Designing a Minibinder Against a Bacterial Lysozyme

How does a small protein grip a surface that is mostly polar? This site on a bacterial lysozyme offers a helix on which a tryptophan, a valine and a methionine lie among glutamates, glutamines and an arginine, flanked by loops that carry lysines. A binder has to cover the nonpolar patches while compensating the polar groups for the water it displaces.

Target sequence: MKASNQLIVKIKEFEGLRLRAYRDSGGKPTIGYGHTLGVKMGQRITERQAEEMLEQDLWVAGRFPNTMKAIDTQGKYDAVVSFIFNLGVGNFKRSTLYRRILHHAPDRLIQAEFRRWVHSGGKVLPGLVKRREWEARRWVE

Starting binder sequence: SERELRRKAEEIARRVRRLVERNRGKPPEEIIALVDELRKEAKRENPGIEKLDILVFYDPERNTMKVFLQAIDSEGNLVFIKLDVPLSR

This is the structural model for those sequences.
């Protein structure tokens, strides 16, 4: 599977577009639609390059979900890829979300685990709440 | 300069395309390994490139190797090149 057009649109909304390098909330150099690989402050890209970087980053985020038998619909794939894109595959693999997916928990319990991941720096972030809610709903679509 | 970095990156991208095309009969995982060896060689040949990343994925739906090349020099210039190389000919 690969990212749906719906997921691509949503990642663009969640990340926003920046054509000049900036530091994210954790101080990490970032550019385009949340791209961090190899980014240095002072860098610039075109909108076309931002789109192509997003495609790369979605392929990277999709590596692990594509090995999982339990991820058998486009909605489930998109939800997990969005989560990994935002929080990393390491956080996903350590999560109760991942374990519930592996053990085929009821969808309601999997959706609840998506919704729990709303903190950054000890605070609930409204942007994460919106993102987790979209992922939880996408899981059953 | 960005112009010089782009010229070098485009030359490396052409080498990657030819490598994939010459190896179409091999499993995609072997092609990926060959591209990584090419990346190491190209990095060594171009000391002005501070970072050279070449990520390769197989798209089974189109039977195509997707290649993403990113080059960064010490001046902070960044060049990004995407290639799609079909394995069917």
């Amino acid at each position: 599977m690969k990212a749906s057009n719906q997921l691509i649109v949503k990642i663009k909304e969640f990340e926003g577009l920046r054509l000049r390098a900036y530091r994210d909330s954790g101080g990490k150099p970032t550019i385009g639609y949340g791209h961090t690989l190899g980014v240095k402050m002072g860098q610039r890209i075109t909108e076309r390059q931002a789109e192509e970087m997003l495609e790369q980053d979605l392929w990277v985020a999709g590596r692990f979900p594509n090995t999982m038998k339990a991820i058998d619909t486009q909605g489930k794939y998109d939800a997990v890829v969005s989560f990994i894109f935002n929080l990393g595959v390491g956080n996903f693999k350590r999560s109760t979300l991942y374990r519930r997916i592996l053990h085929h928990a009821p969808d309601r319990l999997i959706q609840a685990e998506f919704r729990r991941w709303v903190h950054s720096g000890g605070k609930v972030l409204p942007g994460l709440v919106k993102r987790r809610e979209w992922e939880a709903r996408r899981w059953v679509e | 300069s960005e112009r010089e970095l782009r010229r070098k990156a485009e030359e490396i991208a052409r080498r990657v395309r030819r490598l994939v095309e010459r190896n179409r009969g091999k499993p995609p995982e072997e092609i990926i390994a060959l591209v990584d060896e090419l990346r190491k060689e190209a990095k060594r040949e171009n000391p002005g490139i501070e970072k050279l990343d070449i990520l390769v994925f197989y798209d089974p739906e189109r039977n195509t190797m997707k290649v993403f090349l990113q080059a960064i020099d010490s001046e902070g210039n960044l060049v990004f090149i995407k290639l799609d190389v079909p394995l069917s000919r």

The binder, an 89-residue miniprotein, meets the site with three strands and a loop. All structures here are computed, and each change in binding reflects how a structure prediction model rates that variant's interface, with nothing measured. Each step makes one substitution in the parent sequence, meaning the best binder so far.

1. D53T replaces Asp53, on the binder's first strand, which only grazes the target's Leu37. The substitution is predicted to be harmful. The model can no longer place the binder with confidence. So faint a contact does not explain this, although the charge or shape of aspartate may matter.

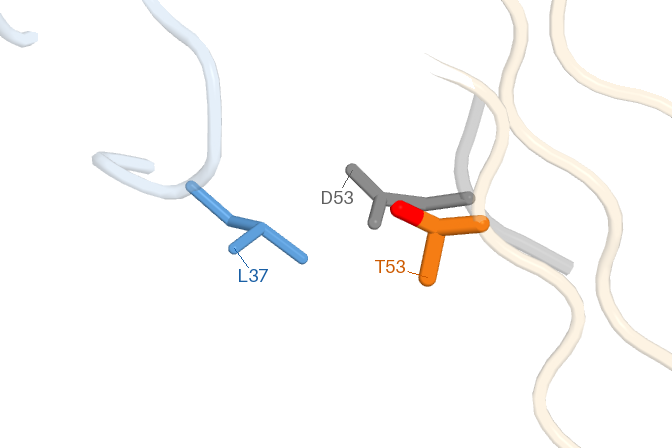
D53T beside the target's Leu37, with the old side chain gray, the new one orange and target residues blue, as in all the close-ups. These views use one predicted model apiece and draw its polar contacts as dashes; the text counts only contacts that most of the models share.

2. Glu50, also on the first strand, forms a salt bridge with the target's Lys40, and E50I exchanges it for isoleucine. The modelled interface deteriorates sharply, and no reliable binding arrangement emerges. A hydrocarbon side chain cannot pair with lysine, so the binder has probably lost an electrostatic anchor on this target loop.

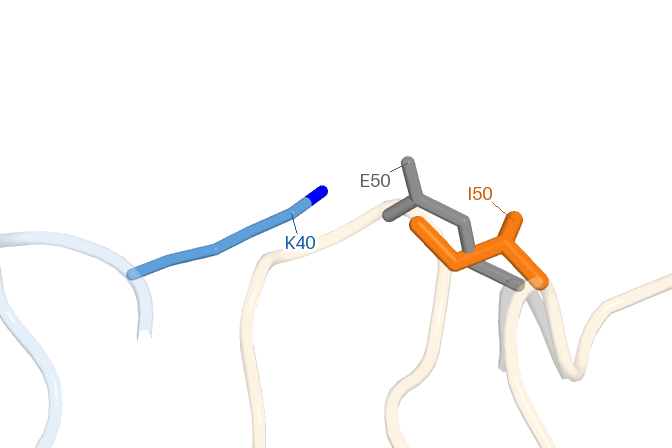
E50I near the target's Lys40, with the variant laid onto the parent's pose.

3. I72T puts threonine in place of Ile72, a second-strand residue that rests against the target's Gly38. The variant comes out far ahead in the prediction and becomes the parent sequence. Thr72 only brushes Gly38, while the binder's Asp53 now packs against the target's Leu37. Glycine leaves its polar backbone exposed, so a smaller, more polar neighbor may suit it and let the strands settle against the loop.

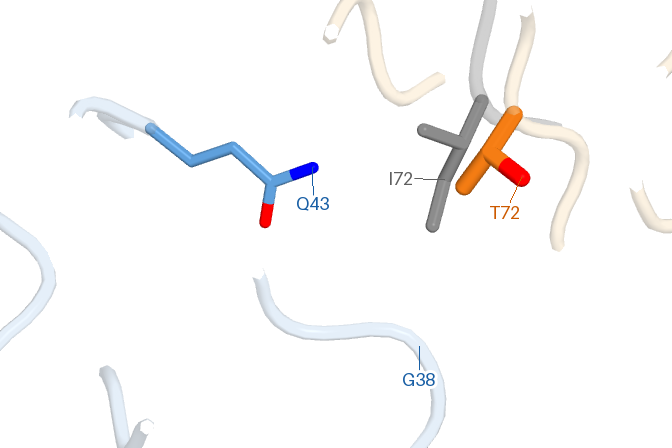
I72T with the target's Gly38 and Gln43.

4. On the second strand, Gln70 hydrogen-bonds to the target's His35 and to the backbone of its Leu37. Q70M, which substitutes methionine, is predicted to be strongly deleterious. The binder's position becomes uncertain. Methionine has a similar reach but lacks the amide, which suggests that directional hydrogen bonds help align the binder here.

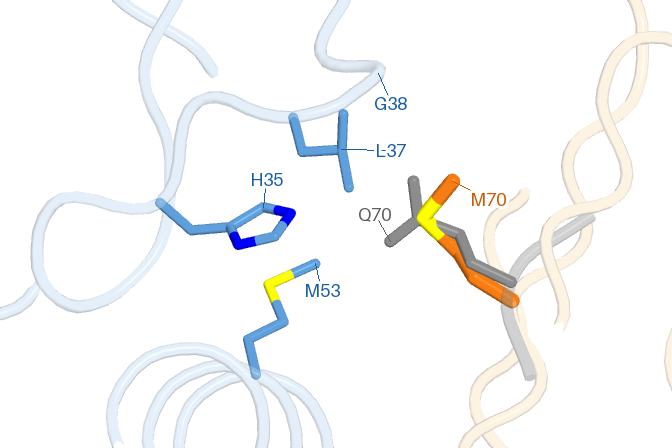
Q70M among the target's His35, Leu37, Gly38 and Met53.

5. Y58N changes Tyr58, a first-strand residue in marginal contact with the target's Trp59, to asparagine. The variant underperforms in silico. Asn58 is just as marginal a neighbor of Trp59, but the binder's Glu61 loses its salt bridge to the target's Lys2. The effect is probably indirect, with tyrosine supporting the strand that leads into the Glu61 loop.

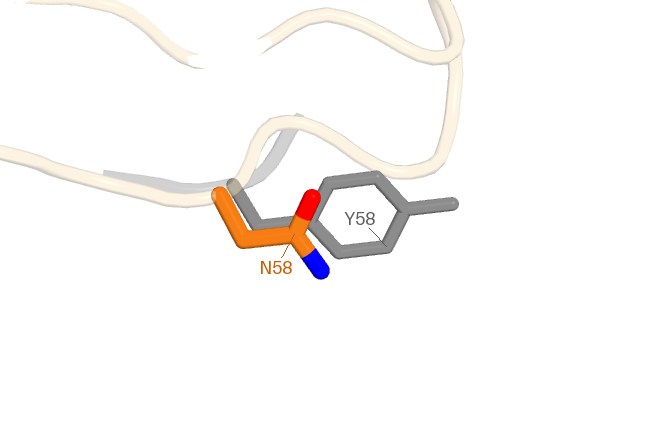
Y58N, with no target residue close enough to be drawn.

6. D53L returns to Asp53, which in the current parent lies against the target's Leu37. This variant comes out far behind in the prediction. Leu53 also contacts Leu37, but the bridge from the binder's Glu61 to the target's Lys2 disappears. Threonine and leucine both remove the carboxylate, so that group may matter more than a hydrophobic match with Leu37.

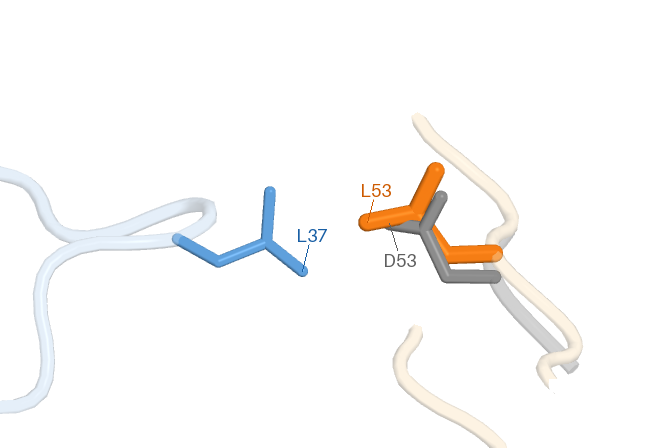
D53L next to the target's Leu37.

7. At the binder's amino terminus, Ser1 makes no lasting contact with the target, and S1G removes its side chain. The substitution is predicted to be neutral, and it is not carried forward. Gly1 has no steady partner either, presumably because this end of the chain lies outside the interface.

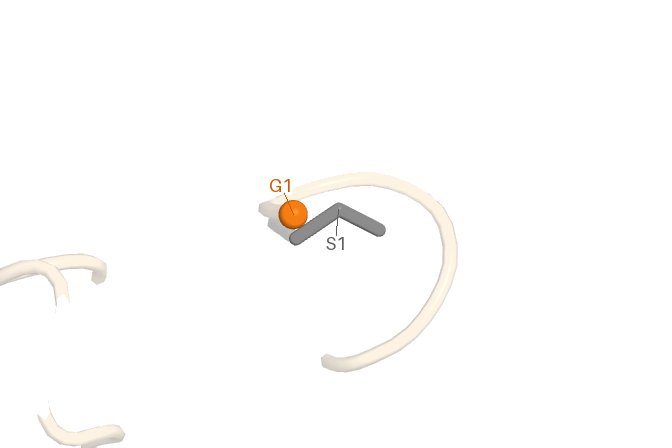
S1G, with no target residue near enough to show.

8. L55V shortens Leu55, which sits on the first strand against Gln56 of the target helix. The modelled interface deteriorates. Val55 still meets Gln56, so no lost partner accounts for the result. Valine branches closer to the backbone and may simply fit the available space less well than leucine.

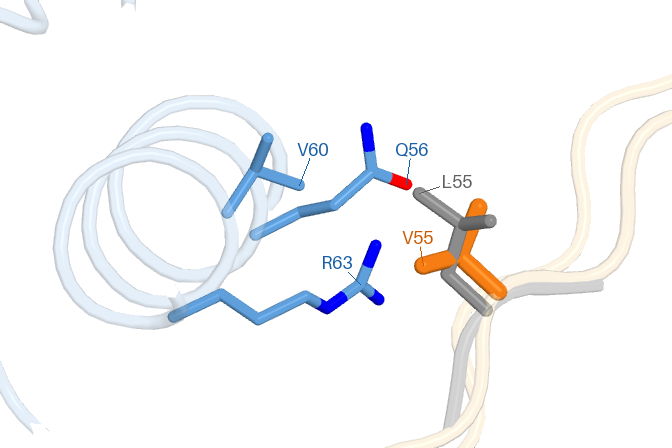
L55V facing the target's Gln56, Val60 and Arg63.

9. The binder's Asp59, on the first strand, pairs with the target's Lys2 and leans on the target's Trp59. Replacing it with methionine, D59M, is predicted to be very harmful. Met59 keeps the tryptophan contact but cannot form the salt bridge. The binder's Glu61 also lets go of Lys2, and its Lys82 leaves the target's Glu52, although its Lys51 gains contact with the target's Gly38. An acid at this position probably helps hold the neighboring loop against Lys2.

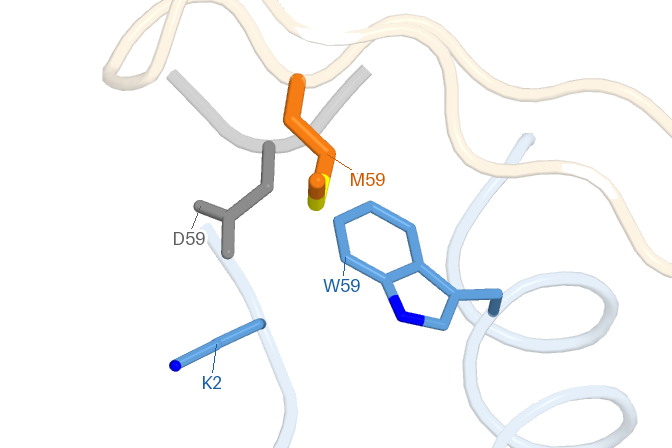
D59M with the target's Lys2 and Trp59.

10. K82R exchanges one positive side chain for another at Lys82, a third-strand residue that lies along the target's Glu52 and forms a salt bridge with its Glu55. The variant underperforms badly in silico. Arg82 retains these interactions, so the contacts leave the result unexplained. One possibility is that the broad guanidinium group fits less comfortably than lysine's compact amine.

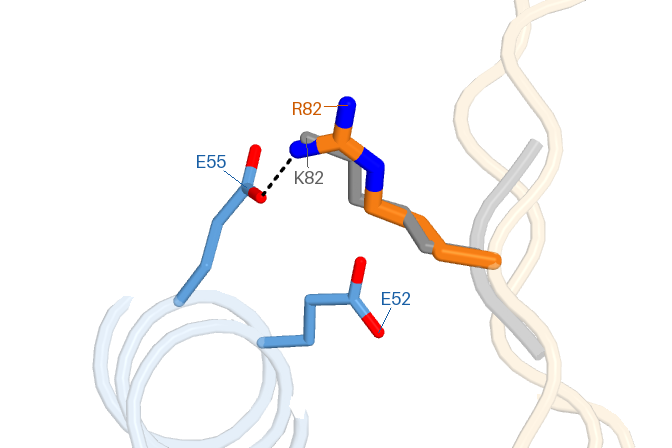
K82R beside the target's Glu52 and Glu55.

11. Phe80, on the third strand, covers Glu52, Met53 and Gln56 of the target helix. With the substitution F80L, the modelled interface deteriorates greatly. Leu80 reaches Glu52 and Met53 but not Gln56. Elsewhere, the binder's Asp59 and Glu61 lose their bridges to the target's Lys2, and its Lys82 comes away from Glu52. Such scattered losses suggest that the phenyl ring helps seat the whole sheet.

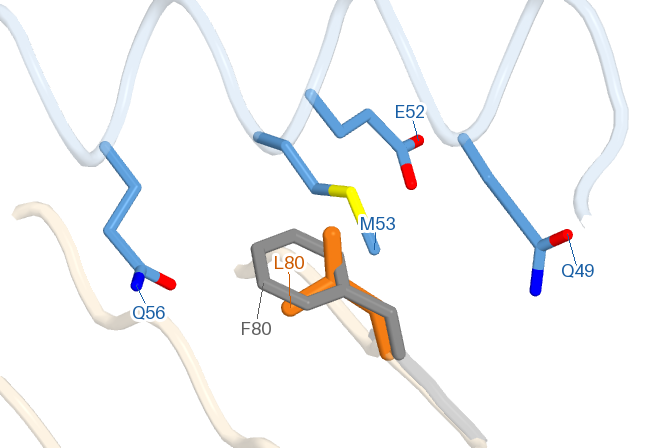
F80L against the target's Gln49, Glu52, Met53 and Gln56.

12. F80W places a larger aromatic group where Phe80 meets the target's Glu52, Met53 and Gln56. The substitution is predicted to be highly deleterious. The model finds no convincing way to dock this variant, perhaps because the indole is too bulky. Together with the leucine result, this points to a space matched to phenylalanine.

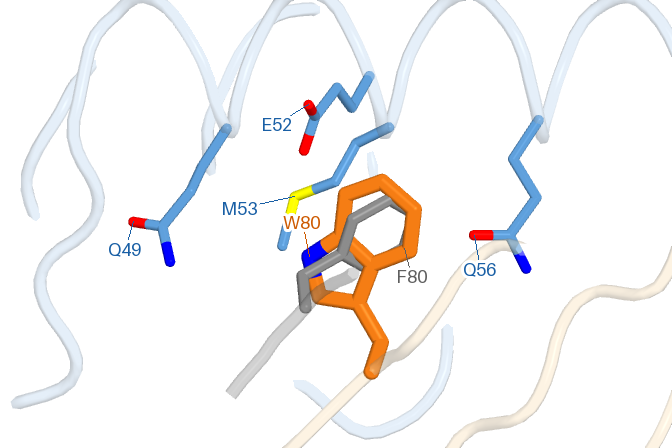
F80W with the target's Gln49, Glu52, Met53 and Gln56.

13. F57Y adds a hydroxyl to Phe57, the first-strand ring nestled against the target's Trp59, Val60 and Arg63. In the prediction, the variant comes out far behind its parent. Tyr57 touches the same residues, so the cause is not evident from the contacts. The hydroxyl may crowd this patch, or give up its water without finding a hydrogen-bond partner.

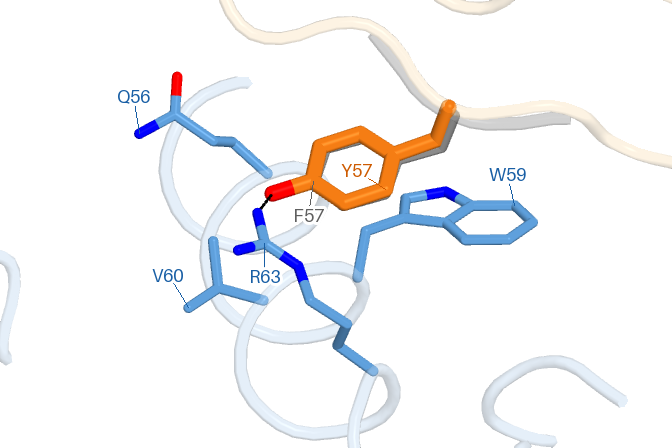
F57Y among the target's Gln56, Trp59, Val60 and Arg63.

14. From the second strand, Phe68 presses against the target's Glu55, Gln56 and Trp59, and F68I trades it for isoleucine. This step is predicted to be very harmful, leaving the complex poorly defined. Isoleucine is still hydrophobic, but its branched shape probably cannot replace a flat ring beside the tryptophan.

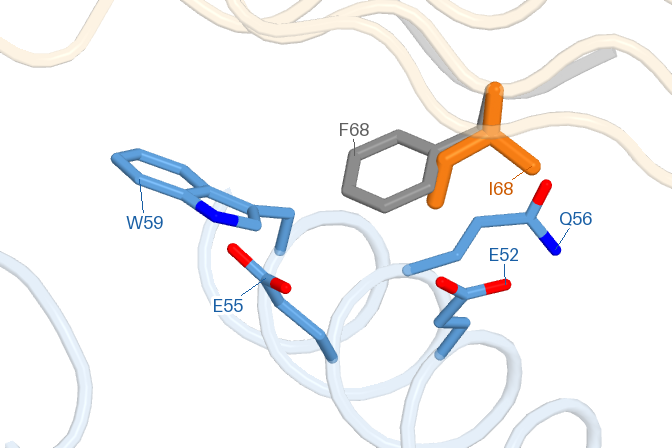
F68I laid onto the parent's pose, with the target's Glu52, Glu55, Gln56 and Trp59.

15. K82D reverses the charge of Lys82, the binder's partner for the target's Glu52 and Glu55. The variant underperforms by a wide margin in silico, and its placement cannot be trusted. Aspartate would be expected to repel these glutamates. Since arginine also fares poorly, the position seems to call for lysine's shape as well as its charge.

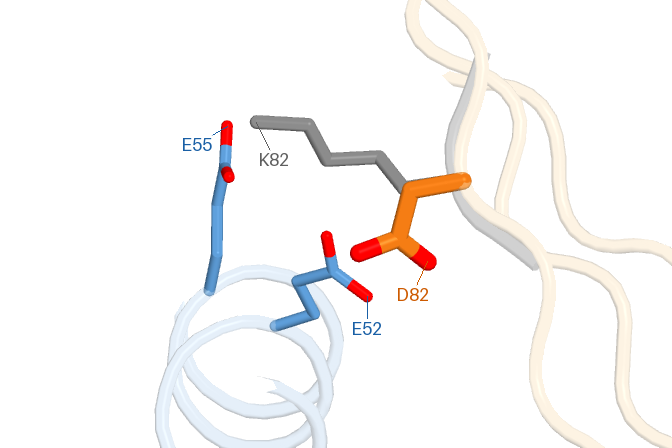
K82D superimposed on the parent's pose, near the target's Glu52 and Glu55.

16. L55F enlarges Leu55, whose contact in the parent is the target's Gln56. The variant comes out behind in the prediction, even though Phe55 keeps Gln56 and also reaches the target's Leu37 and Val60. Touching more of the target need not mean fitting it better. With valine also trailing, leucine appears to have the size and shape that this space accommodates.

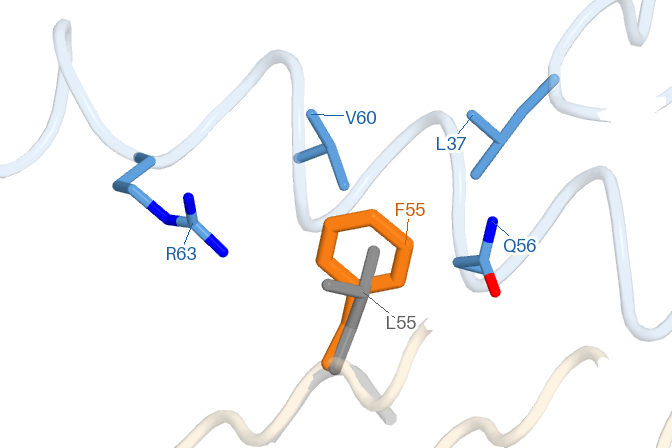
L55F with the target's Leu37, Gln56, Val60 and Arg63.

17. Leu78, on the third strand, contacts the target's Gln43 and Met53, and L78F gives it a ring. The modelled interface deteriorates severely. Phe78 keeps those partners and adds the target's Ile45, but the binder's Asp53 parts from the target's Leu37, and the binder's Gln70 loses its hydrogen bond to the target's His35. The extra bulk may wedge the strands away from this loop.

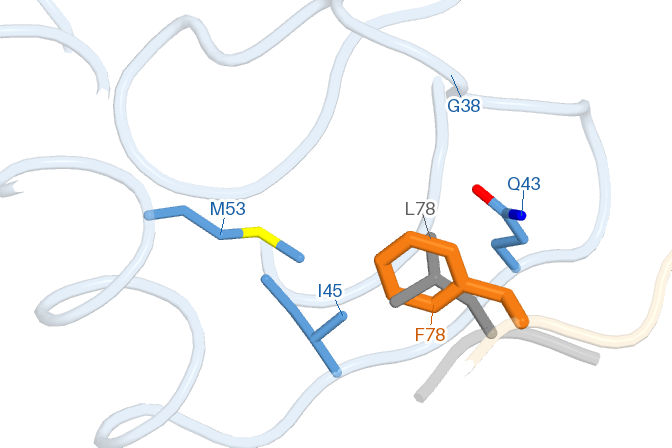
L78F among the target's Gly38, Gln43, Ile45 and Met53.

18. F57Q puts a flexible amide where Phe57 lies against the target's Trp59, Val60 and Arg63. The substitution is predicted to be strongly deleterious, and the model does not settle on a bound arrangement. Glutamine probably covers the tryptophan and valine poorly. Like tyrosine, it brings a polar group to a position that seems to prefer a plain hydrocarbon ring.

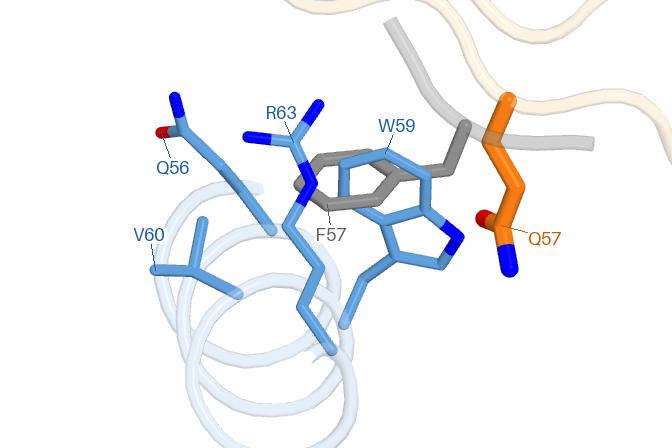
F57Q facing the target's Gln56, Trp59, Val60 and Arg63.

19. R62E reverses the charge of Arg62, a binder loop residue that sits close to the target's Lys2, itself positive. The substitution is predicted to be beneficial, and it is kept. Glu62 forms a salt bridge with Lys2, and the binder's Asp59 now packs against that lysine as well as pairing with it. The likely reason is that a repulsion has become an attraction.

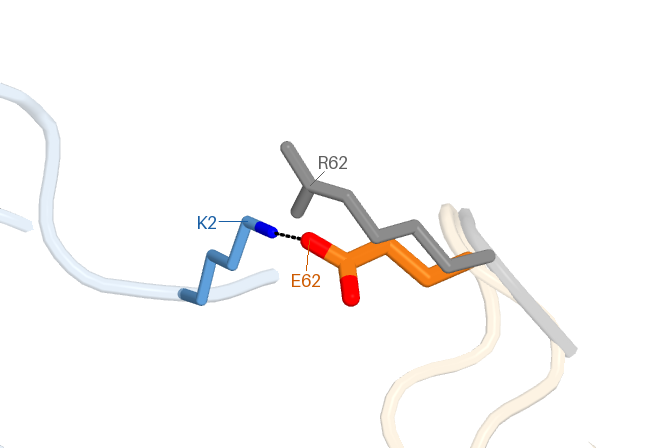
R62E beside the target's Lys2.

The best design overall carries I72T and R62E. It far outperforms the starting binder in silico, and its interface is predicted with confidence.

Final binder sequence: SERELRRKAEEIARRVRRLVERNRGKPPEEIIALVDELRKEAKRENPGIEKLDILVFYDPEENTMKVFLQATDSEGNLVFIKLDVPLSR

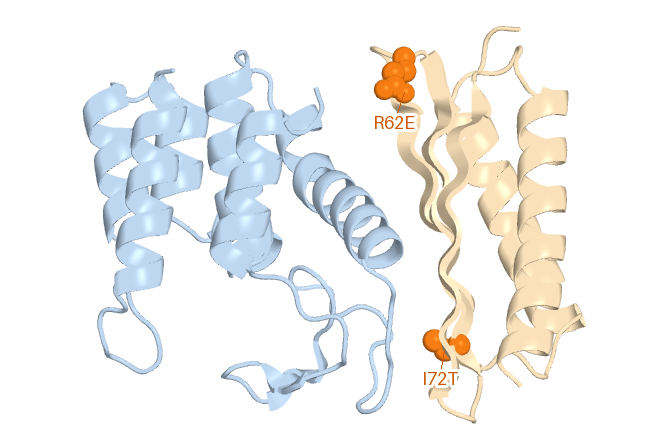
The whole final complex, with the target pale blue, the binder pale orange and the side chains changed by I72T and R62E as orange spheres.

Against the target helix, the predictions favor closely fitted nonpolar side chains: the binder's Phe57 and Phe68 at the target's Trp59, and its Phe80 and Leu55 at the target's Gln56. Along the target loops, they favor the binder's Gln70 for hydrogen bonding, Asp53 beside the target's Leu37, a small polar Thr72 by the target's Gly38, and Leu78 against the target's Gln43.

Around this core, the predictions favor complementary charges. The binder's Glu50 answers the target's Lys40, its Asp59, Glu61 and Glu62 gather around the target's Lys2, and its Lys66 and Lys82 pair with the target's Glu55. The roles of Glu61 and Lys66 rest on modelled contacts alone, since neither is substituted.

The predictions argue against resizing the core side chains, adding polarity at binder position 57, removing the acids at 50, 53 and 59 or the amide at 70, and exchanging Lys82 even for arginine. They favor keeping the fitted core intact while trimming bulk beside the target's Gly38 and presenting negative charge to its Lys2.